# Minibinder variants against an MmcQ/YjbR family protein

The target is an MmcQ/YjbR family DNA-binding protein from Caulobacteraceae, possibly a single domain of it. Its site comprises an arginine-rich loop, a loop bearing histidine and tyrosines, and neighbouring strands. Nothing here is measured: structures and outcomes alike are predictions.

Target sequence: MASLDDLTRLCLALPEAANASDATGPRFEVAGKGFAWTYMARSAPRARRLPQPGKIAVRCSLERKEMLIAAAPDRFFDDDHYRGYPAVLVRLDMIEQAELAALLAEAWRLTALKALLKRIDKQGETGRATKSGGPDPT

Starting binder, 83 residues: MKNEDEMTDEELVEDFLEDIDFYAEQGPNFDEEREEIEKYLEKGDYEKAYKRLEKLFKKNKKLFRAEKKEVKEALKELLERNQ

Modelled complex:
């Protein structure tokens, strides 16, 4: 099972992830856009949304969200506000750290700018990239 | 006792503006609509605010499925109160 400390560690291990958490709860961003944040919900129609302890939203595609909820409704869920939004709701106390880590990495990749993704993917393919073609340094 | 957690019209219009921002993250630009609704909110003209919100949500019903119903009900309730 995952804790708030686990969430923070896993999010901040992602390239250029920023901690934008506040008094309402956790929020993690890349390039100023959230990829994981506090679930805010109403208790009744027209009621103000309030932070829901131990529950977060994680960015994902609508197709992926439907698959996750169907496969594991104990830890993944939706509500009327999120139904058309590309993020899945997660119960932290029901999800294992390895599954959460994978989900957060997917969310980060959906959110990160293309230039960052290209840099990370290029580094992963070659390990090192050297290019000669400029002026001789000596 | 009345539902103390229930939003006023002012608060509900503000909440709908936050919904616009929430869905705008997906790419659509709603700046003009948002500005128009904010002007009605500042004047306290919640009837016009709800009507403008309803127009926006109907035009974008794939994004605002729940909100379209919510604003229609809010407008109906407002008009009934003002009879």
């Amino acid at each position: 099972m995952a804790s708030l400390d686990d969430l923070t560690r896993l999010c901040l291990a992602l390239p250029e992830a920023a901690n934008a958490s506040d008094a309402t709860g956790p929020r993690f961003e890349v390039a100023g856009k959230g990829f994981a944040w506090t679930y805010m919900a109403r208790s009744a129609p027209r009621a103000r949304r309030l932070p829901q302890p131990g529950k977060i939203a994680v960015r994902c595609s609508l197709e992926r969200k439907e698959m996750l909820i169907a496969a594991a409704p104990d830890r993944f869920f939706d509500d009327d506000h999120y139904r058309g939004y590309p993020a899945v709701l997660v119960r932290l106390d029901m999800i294992e750290q390895a599954e959460l880590a994978a989900l957060l990495a997917e969310a980060w990749r959906l959110t990160a700018l293309k230039a960052l993704l290209k840099r990370i993917d290029k580094q992963g393919e070659t390990g090192r990239a050297t290019k000669s073609g400029g002026p001789d340094p000596t | 006792m009345k539902n103390e957690d229930e939003m006023t019209d002012e608060e509900l219009v503000e909440d709908f503006l936050e919904d616009i921002d929430f869905y705008a993250e997906q790419g659509p630009n709603f700046d003009e609509e948002r500005e128009e609704i904010e002007k009605y909110l500042e004047k306290g003209d919640y009837e016009k605010a709800y009507k403008r919100l309803e127009k926006l949500f109907k035009k974008n019903k794939k994004l605002f499925r729940a909100e379209k119903k919510e604003v229609k009900e809010a407008l109906k309730e407002l008009l009934e109160r003002n009879q």

Every substitution is in the binder, and each variant is built on the incumbent, the best design so far.

## The arginine loop and the aromatic patch

The first variant changes M to L at position 7 and D to S at position 31. Loop residue M7 hydrogen-bonds to target R46 through its backbone and packs against R46, A47 and R48, while D31 has no stable contact. Predicted effect: binding stays about as is. L7 keeps the hydrogen bonds, which probably need no particular side chain, but packs only against target R48. S31 makes no lasting contact.

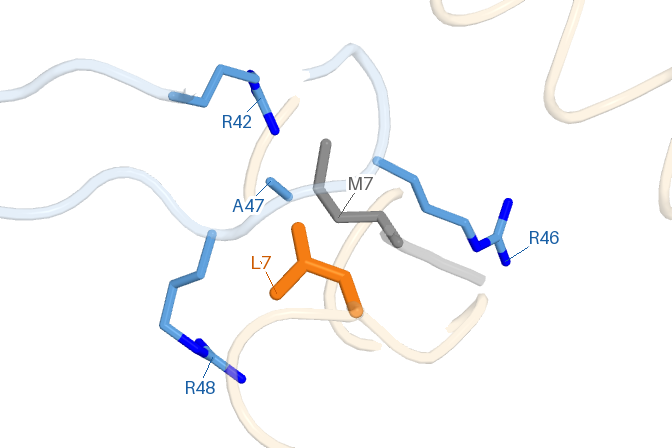
M to L at position 7 beside target R42 and R46–R48, with the old side chain gray, the new one orange and target residues blue. Each close-up shows one of several predicted models, with close polar atoms joined by dashes; a bond that most other predictions lack is treated as absent in the text.

Next come L to I at position 12 and F to W at position 22, both in helix 1. L12 rests on target R46, and F22 on target H81, Y82 and Y85. With these included, the binder is predicted to track the incumbent closely. I12 keeps its contact, while W22 adds target W37 and a hydrogen bond to Y85. Both preserve the character of the side chain, which may explain the tie.

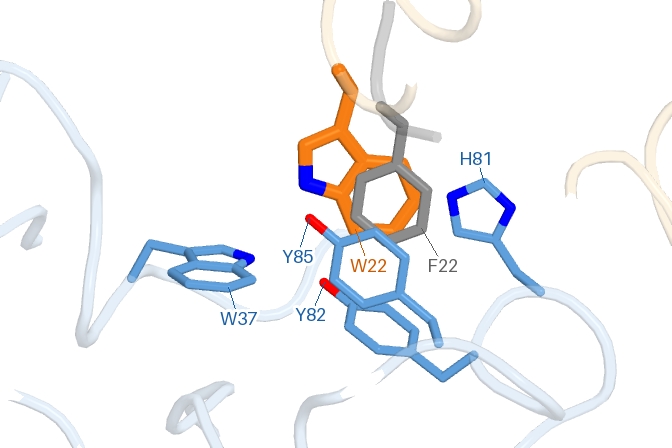
F to W at position 22, with target W37, H81, Y82 and Y85.

F to V at position 22 is paired with Q to R at position 26. F22 lies on that aromatic patch, and Q26 on target Y85 and P86. I read the prediction as a loss for binding. No reliable pose emerges, but valine may underfill the patch, and arginine may be repelled by target R59.

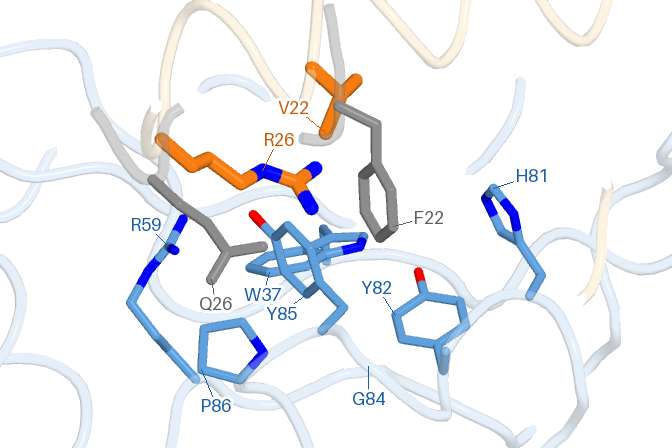
Q to R at position 26 and F to V at position 22, overlaid on the earlier pose near target W37, R59, Y85 and P86.

M to W at position 7 and L to D at position 12 replace two residues that lean on target R46. Against the incumbent, this variant is predicted to lose heavily. Its placement is uncertain. Tryptophan may crowd the loop, or aspartate may remove useful nonpolar contact with the arginine's stem.

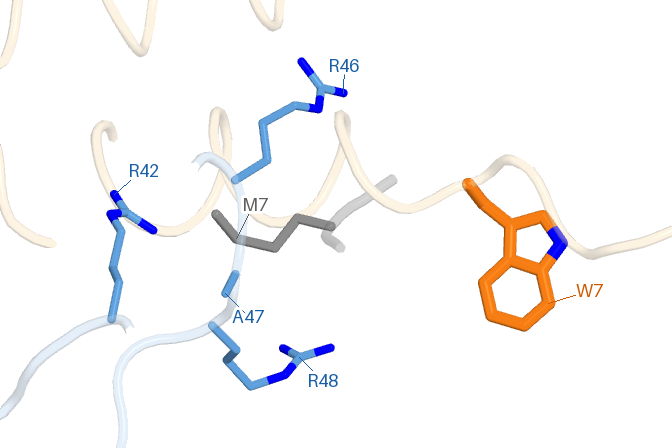
M to W at position 7, overlaid on the earlier pose near target R42 and R46–R48.

Another variant has L to E at position 12 and E to M at position 25. L12 touches target R46, while E25 forms a salt bridge with target R59 and a hydrogen bond with Y85. Put simply, this binder is expected to stick less tightly. Again no pose is dependable. An acid at position 12 may pack poorly, and methionine cannot form a salt bridge.

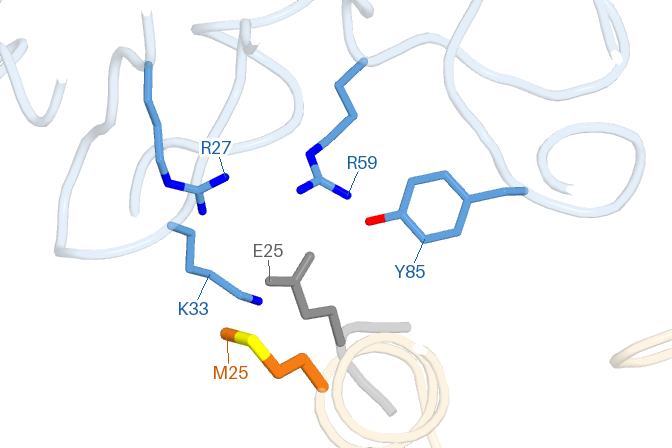
E to M at position 25, overlaid on the earlier pose near target R27, K33, R59 and Y85.

F to W at position 22 returns with Y to D at position 23 and R to Q at position 65. F22 covers the aromatic patch, Y23 packs on target Y85 and hydrogen-bonds to the H81 backbone, and R65 sits near like-charged target R83. All told, predicted binding is about the same. The binder shifts: W22 lies against target G84 and Y85, D23 grazes K33, and Q65 has no stable partner. Binder E25 loses both its bonds. Relief of repulsion may offset the losses.

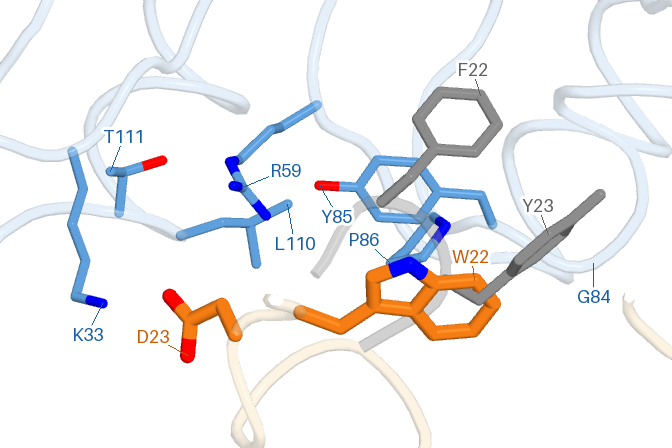
F to W at position 22 and Y to D at position 23 near target K33, G84 and Y85, with the old binder overlaid on the new pose.

The next pair is L to F at position 12 and Y to K at position 23. L12 contacts target R46, and Y23 contacts target H81 and Y85. Predicted effect: binding strengthens greatly, making this the incumbent. F12 reaches both target R42 and R46, plausibly because a flat ring suits arginine side chains. K23 keeps the hydrogen bond to the target H81 backbone. Binder E25 trades target R59 for R27, and both E25 and Q26 bond to the target G34 backbone. Neither substitution can be credited alone.

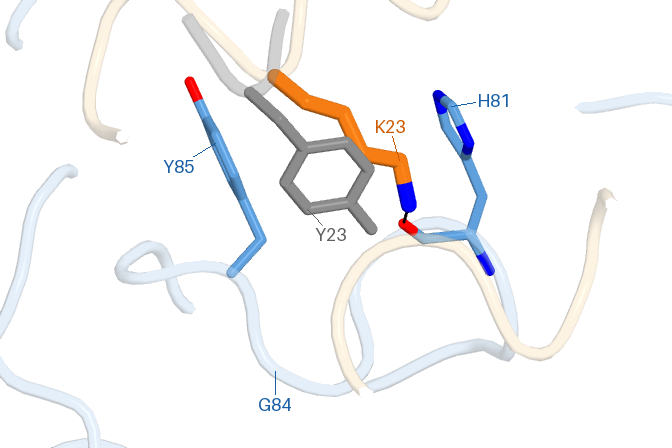
Y to K at position 23, with target H81, G84 and Y85.

## The middle of helix 1

F to V at position 22 now accompanies E to K at position 73. F22 packs against target W37, H81, Y82 and Y85, whereas E73 only brushes target R46. With this pair, the binder is predicted to fall far behind the incumbent. V22 retains just a backbone hydrogen bond to target Y85, and K73 still skims R46. Lost ring packing is a likely cause, though added positive charge may contribute.

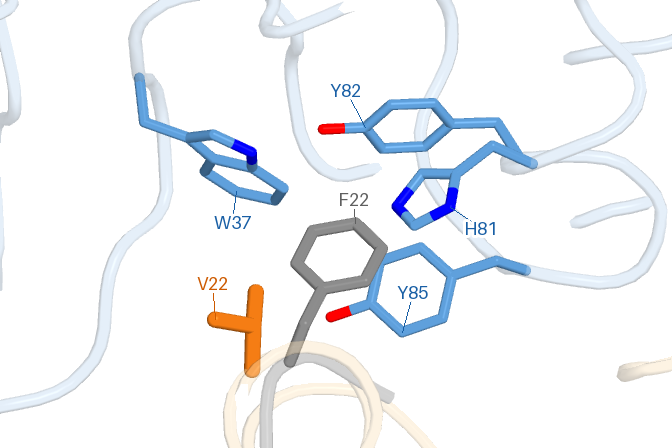
F to V at position 22, with target W37, H81, Y82 and Y85.

D to L at position 19 comes with F to G at position 22. D19 forms salt bridges with target R42 and R49 and touches H81, while F22 fills the aromatic patch. As I see it, this is a predicted loss. The pose moves, L19 settles against target H81 and Y85, and G22 hardly reaches the target. Leucine's packing apparently cannot replace both a charge and a ring.

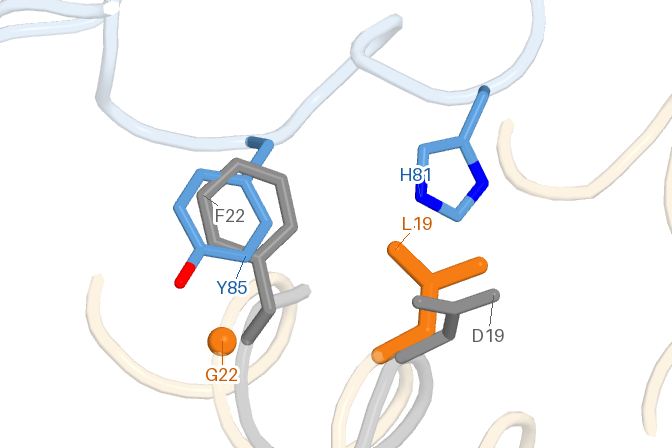
F to G at position 22 and D to L at position 19 near target H81 and Y85, with the old binder overlaid on the new pose.

## Helix 4 and the flanking loops

Three substitutions follow: M to L at position 7, L to G at position 41 and R to V at position 65. M7 holds the target R46 backbone and packs on R48, while L41 and R65 have no stable contacts here. Against the incumbent, the variant wins on predicted binding and takes its place. L7 packs along target R46–R48, V65 meets target D80 and R83, and G41 has no partner. Binder A66 gains a backbone hydrogen bond with target D80, and binder Y50 bonds to R46. Since L7 featured in an earlier tie, a small neutral residue beside target R83 is a tempting explanation, but it is not isolated.

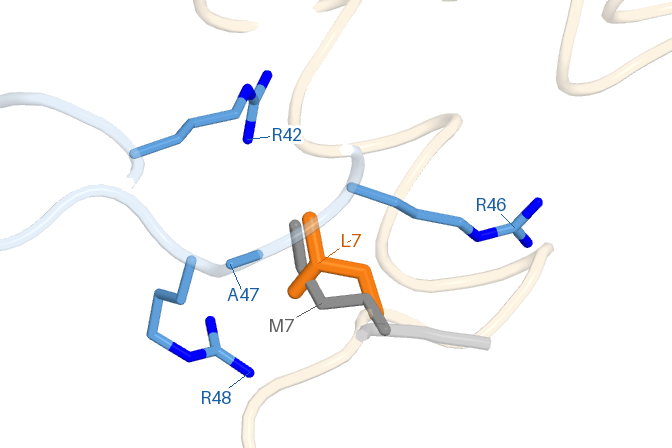
M to L at position 7, with target R42 and R46–R48.

D to N at position 19 is combined with K to R at position 62. D19 pairs with target R49, and K62 grazes target R83 and G84. In short, the modelled binder sticks far less tightly. N19 touches target R49 without a salt bridge, R62 remains peripheral, and the pose shifts, separating binder E11 from target R48. The charge at position 19 probably helps position the helix.

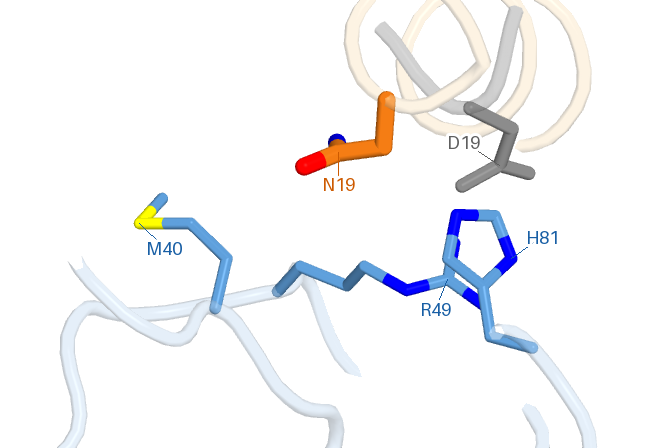
D to N at position 19 near target M40, R49 and H81, with the old binder overlaid on the new pose.

Next are D to E at position 9, F to V at position 22 and A to N at position 66. D9 pairs with target R46, F22 spans the aromatic patch, and A66 nestles against target D80 and H81. All told, predicted binding is much weaker. E9 keeps the salt bridge, but V22 reaches only target Y85, and N66 loses the backbone bond to D80. Valine again seems too small, and asparagine may be too bulky.

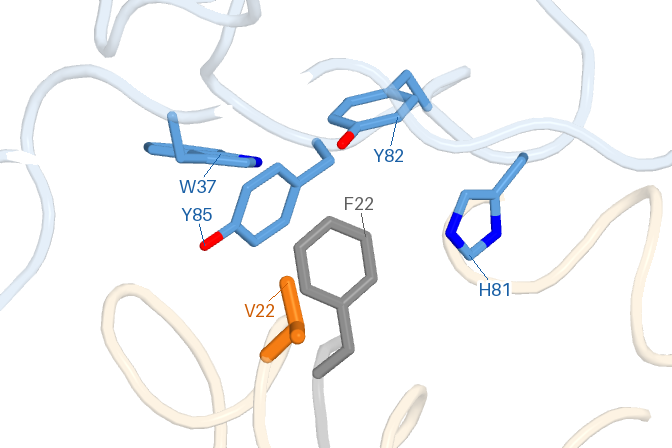
F to V at position 22, with target W37, H81, Y82 and Y85.

L to V at position 7 joins E to L at position 67. L7 lines target R46–R48, and E67 hydrogen-bonds to target H81. Predicted effect: binding weakens sharply. V7 keeps its backbone bonds but misses target A47, L67 merely packs against H81, and binder V65 leaves target D80 and R83. Losing a polar anchor may unseat helix 4.

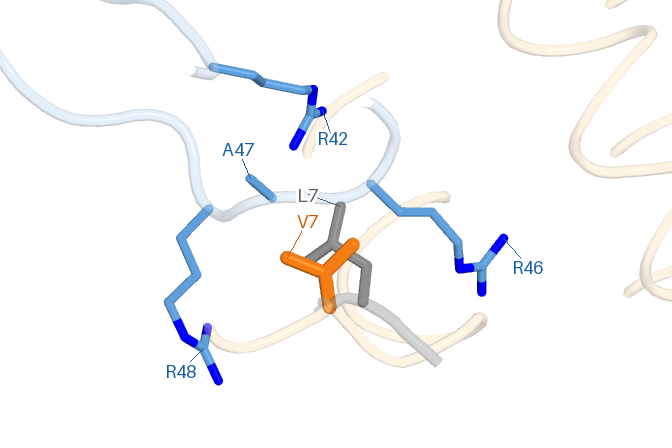
L to V at position 7, with target R42 and R46–R48.

## The charged rim

E to D at position 25 and E to D at position 70 shorten two acids. E25 skims target K33 and Y85, while E70 forms a salt bridge with target R42. With both included, the binder is expected to trail the incumbent by a wide margin. D25 scarcely touches the target, and D70 lies against target R46 without that bridge. The binder E11 bridge to target R48 also goes. Reach may matter as much as charge.

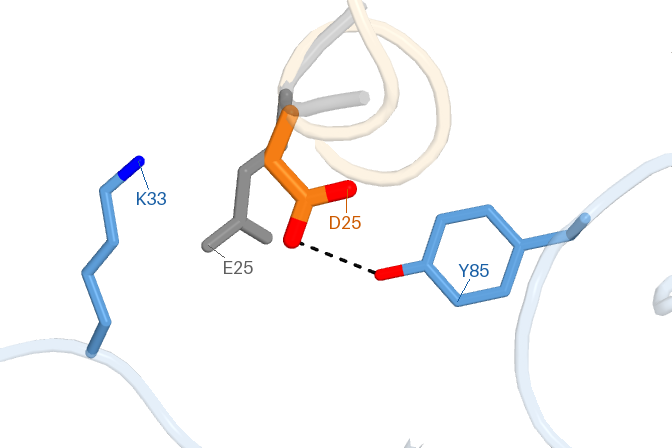
E to D at position 25, with target K33 and Y85.

D to E at position 5 comes with D to S at position 15. D5 brushes target R46–R48, and D15 forms salt bridges with target R42 and R49. To my eye, this is a predicted gain, and the variant becomes the incumbent. E5 stays marginal, and S15 hydrogen-bonds to target R42. Binder D19 regains its bridge to target R42, and binder E25 its bond to the G34 backbone. Perhaps serine eases crowding among acids, though the contacts do not settle this.

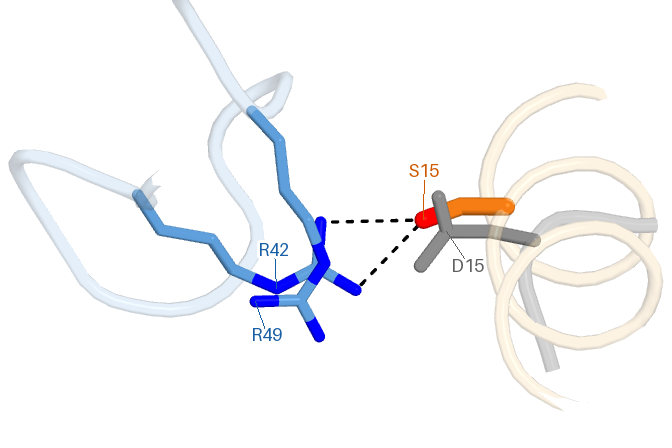
D to S at position 15, with target R42 and R49.

Another variant carries E to M at position 6, K to E at position 69 and E to A at position 70. E6 rests on target R46, K69 pairs with target D80, and E70 with target R42. Against the incumbent, it loses heavily on predicted binding. M6 still packs on target R46, but E69 has no stable partner and A70 just grazes target P45. The lost salt bridges are the likely cause.

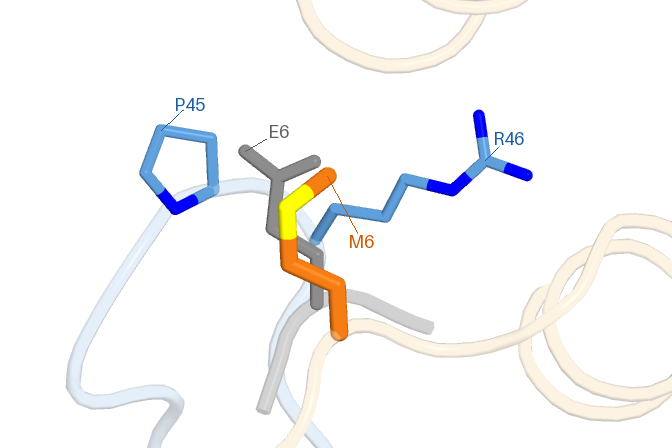
E to M at position 6, with target P45 and R46.

## The whole interface

The best design carries E5, L7, F12, S15, K23, G41 and V65. It has a confidently modelled interface and is predicted to bind far better than the start.

Its sequence: MKNEEELTDEEFVESFLEDIDFKAEQGPNFDEEREEIEKYGEKGDYEKAYKRLEKLFKKNKKLFVAEKKEVKEALKELLERNQ

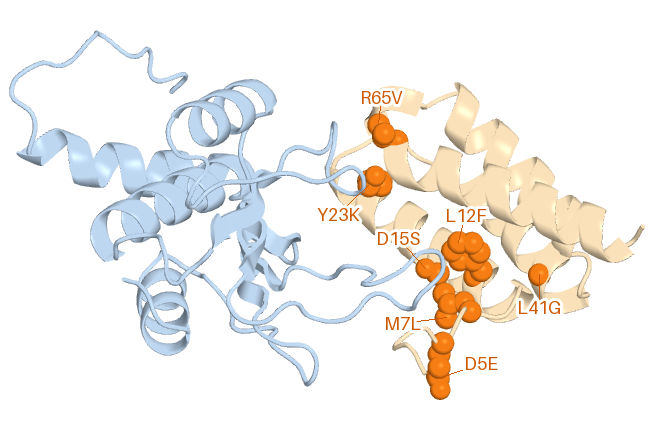
The final complex, with the target pale blue, the binder pale orange and side chains that differ from the start as orange spheres.

The predictions favor a large aromatic residue at binder position 22, against target W37, H81, Y82 and Y85. Along the arginine loop, they favor nonpolar packing from binder L7 and F12, surrounded by acids: binder D9 and E77 for target R46, E11 for R48, and D19, E67 and E70 for R42 and R49. Binder position 15 can do with a small polar residue.

Near the target's aromatic loop, they favor small residues at binder positions 65 and 66, lysine at 69 for target D80, and lysine at 23 for the target H81 backbone. Binder E25 and Q26 reach target R27 and R59 on the strands.

Because substitutions come in groups, these preferences are inferences. The predictions argue against shrinking binder position 22, placing an acid at 12, removing the charge at 19 or 67, reversing it at 69, and shortening the glutamates at 25 and 70.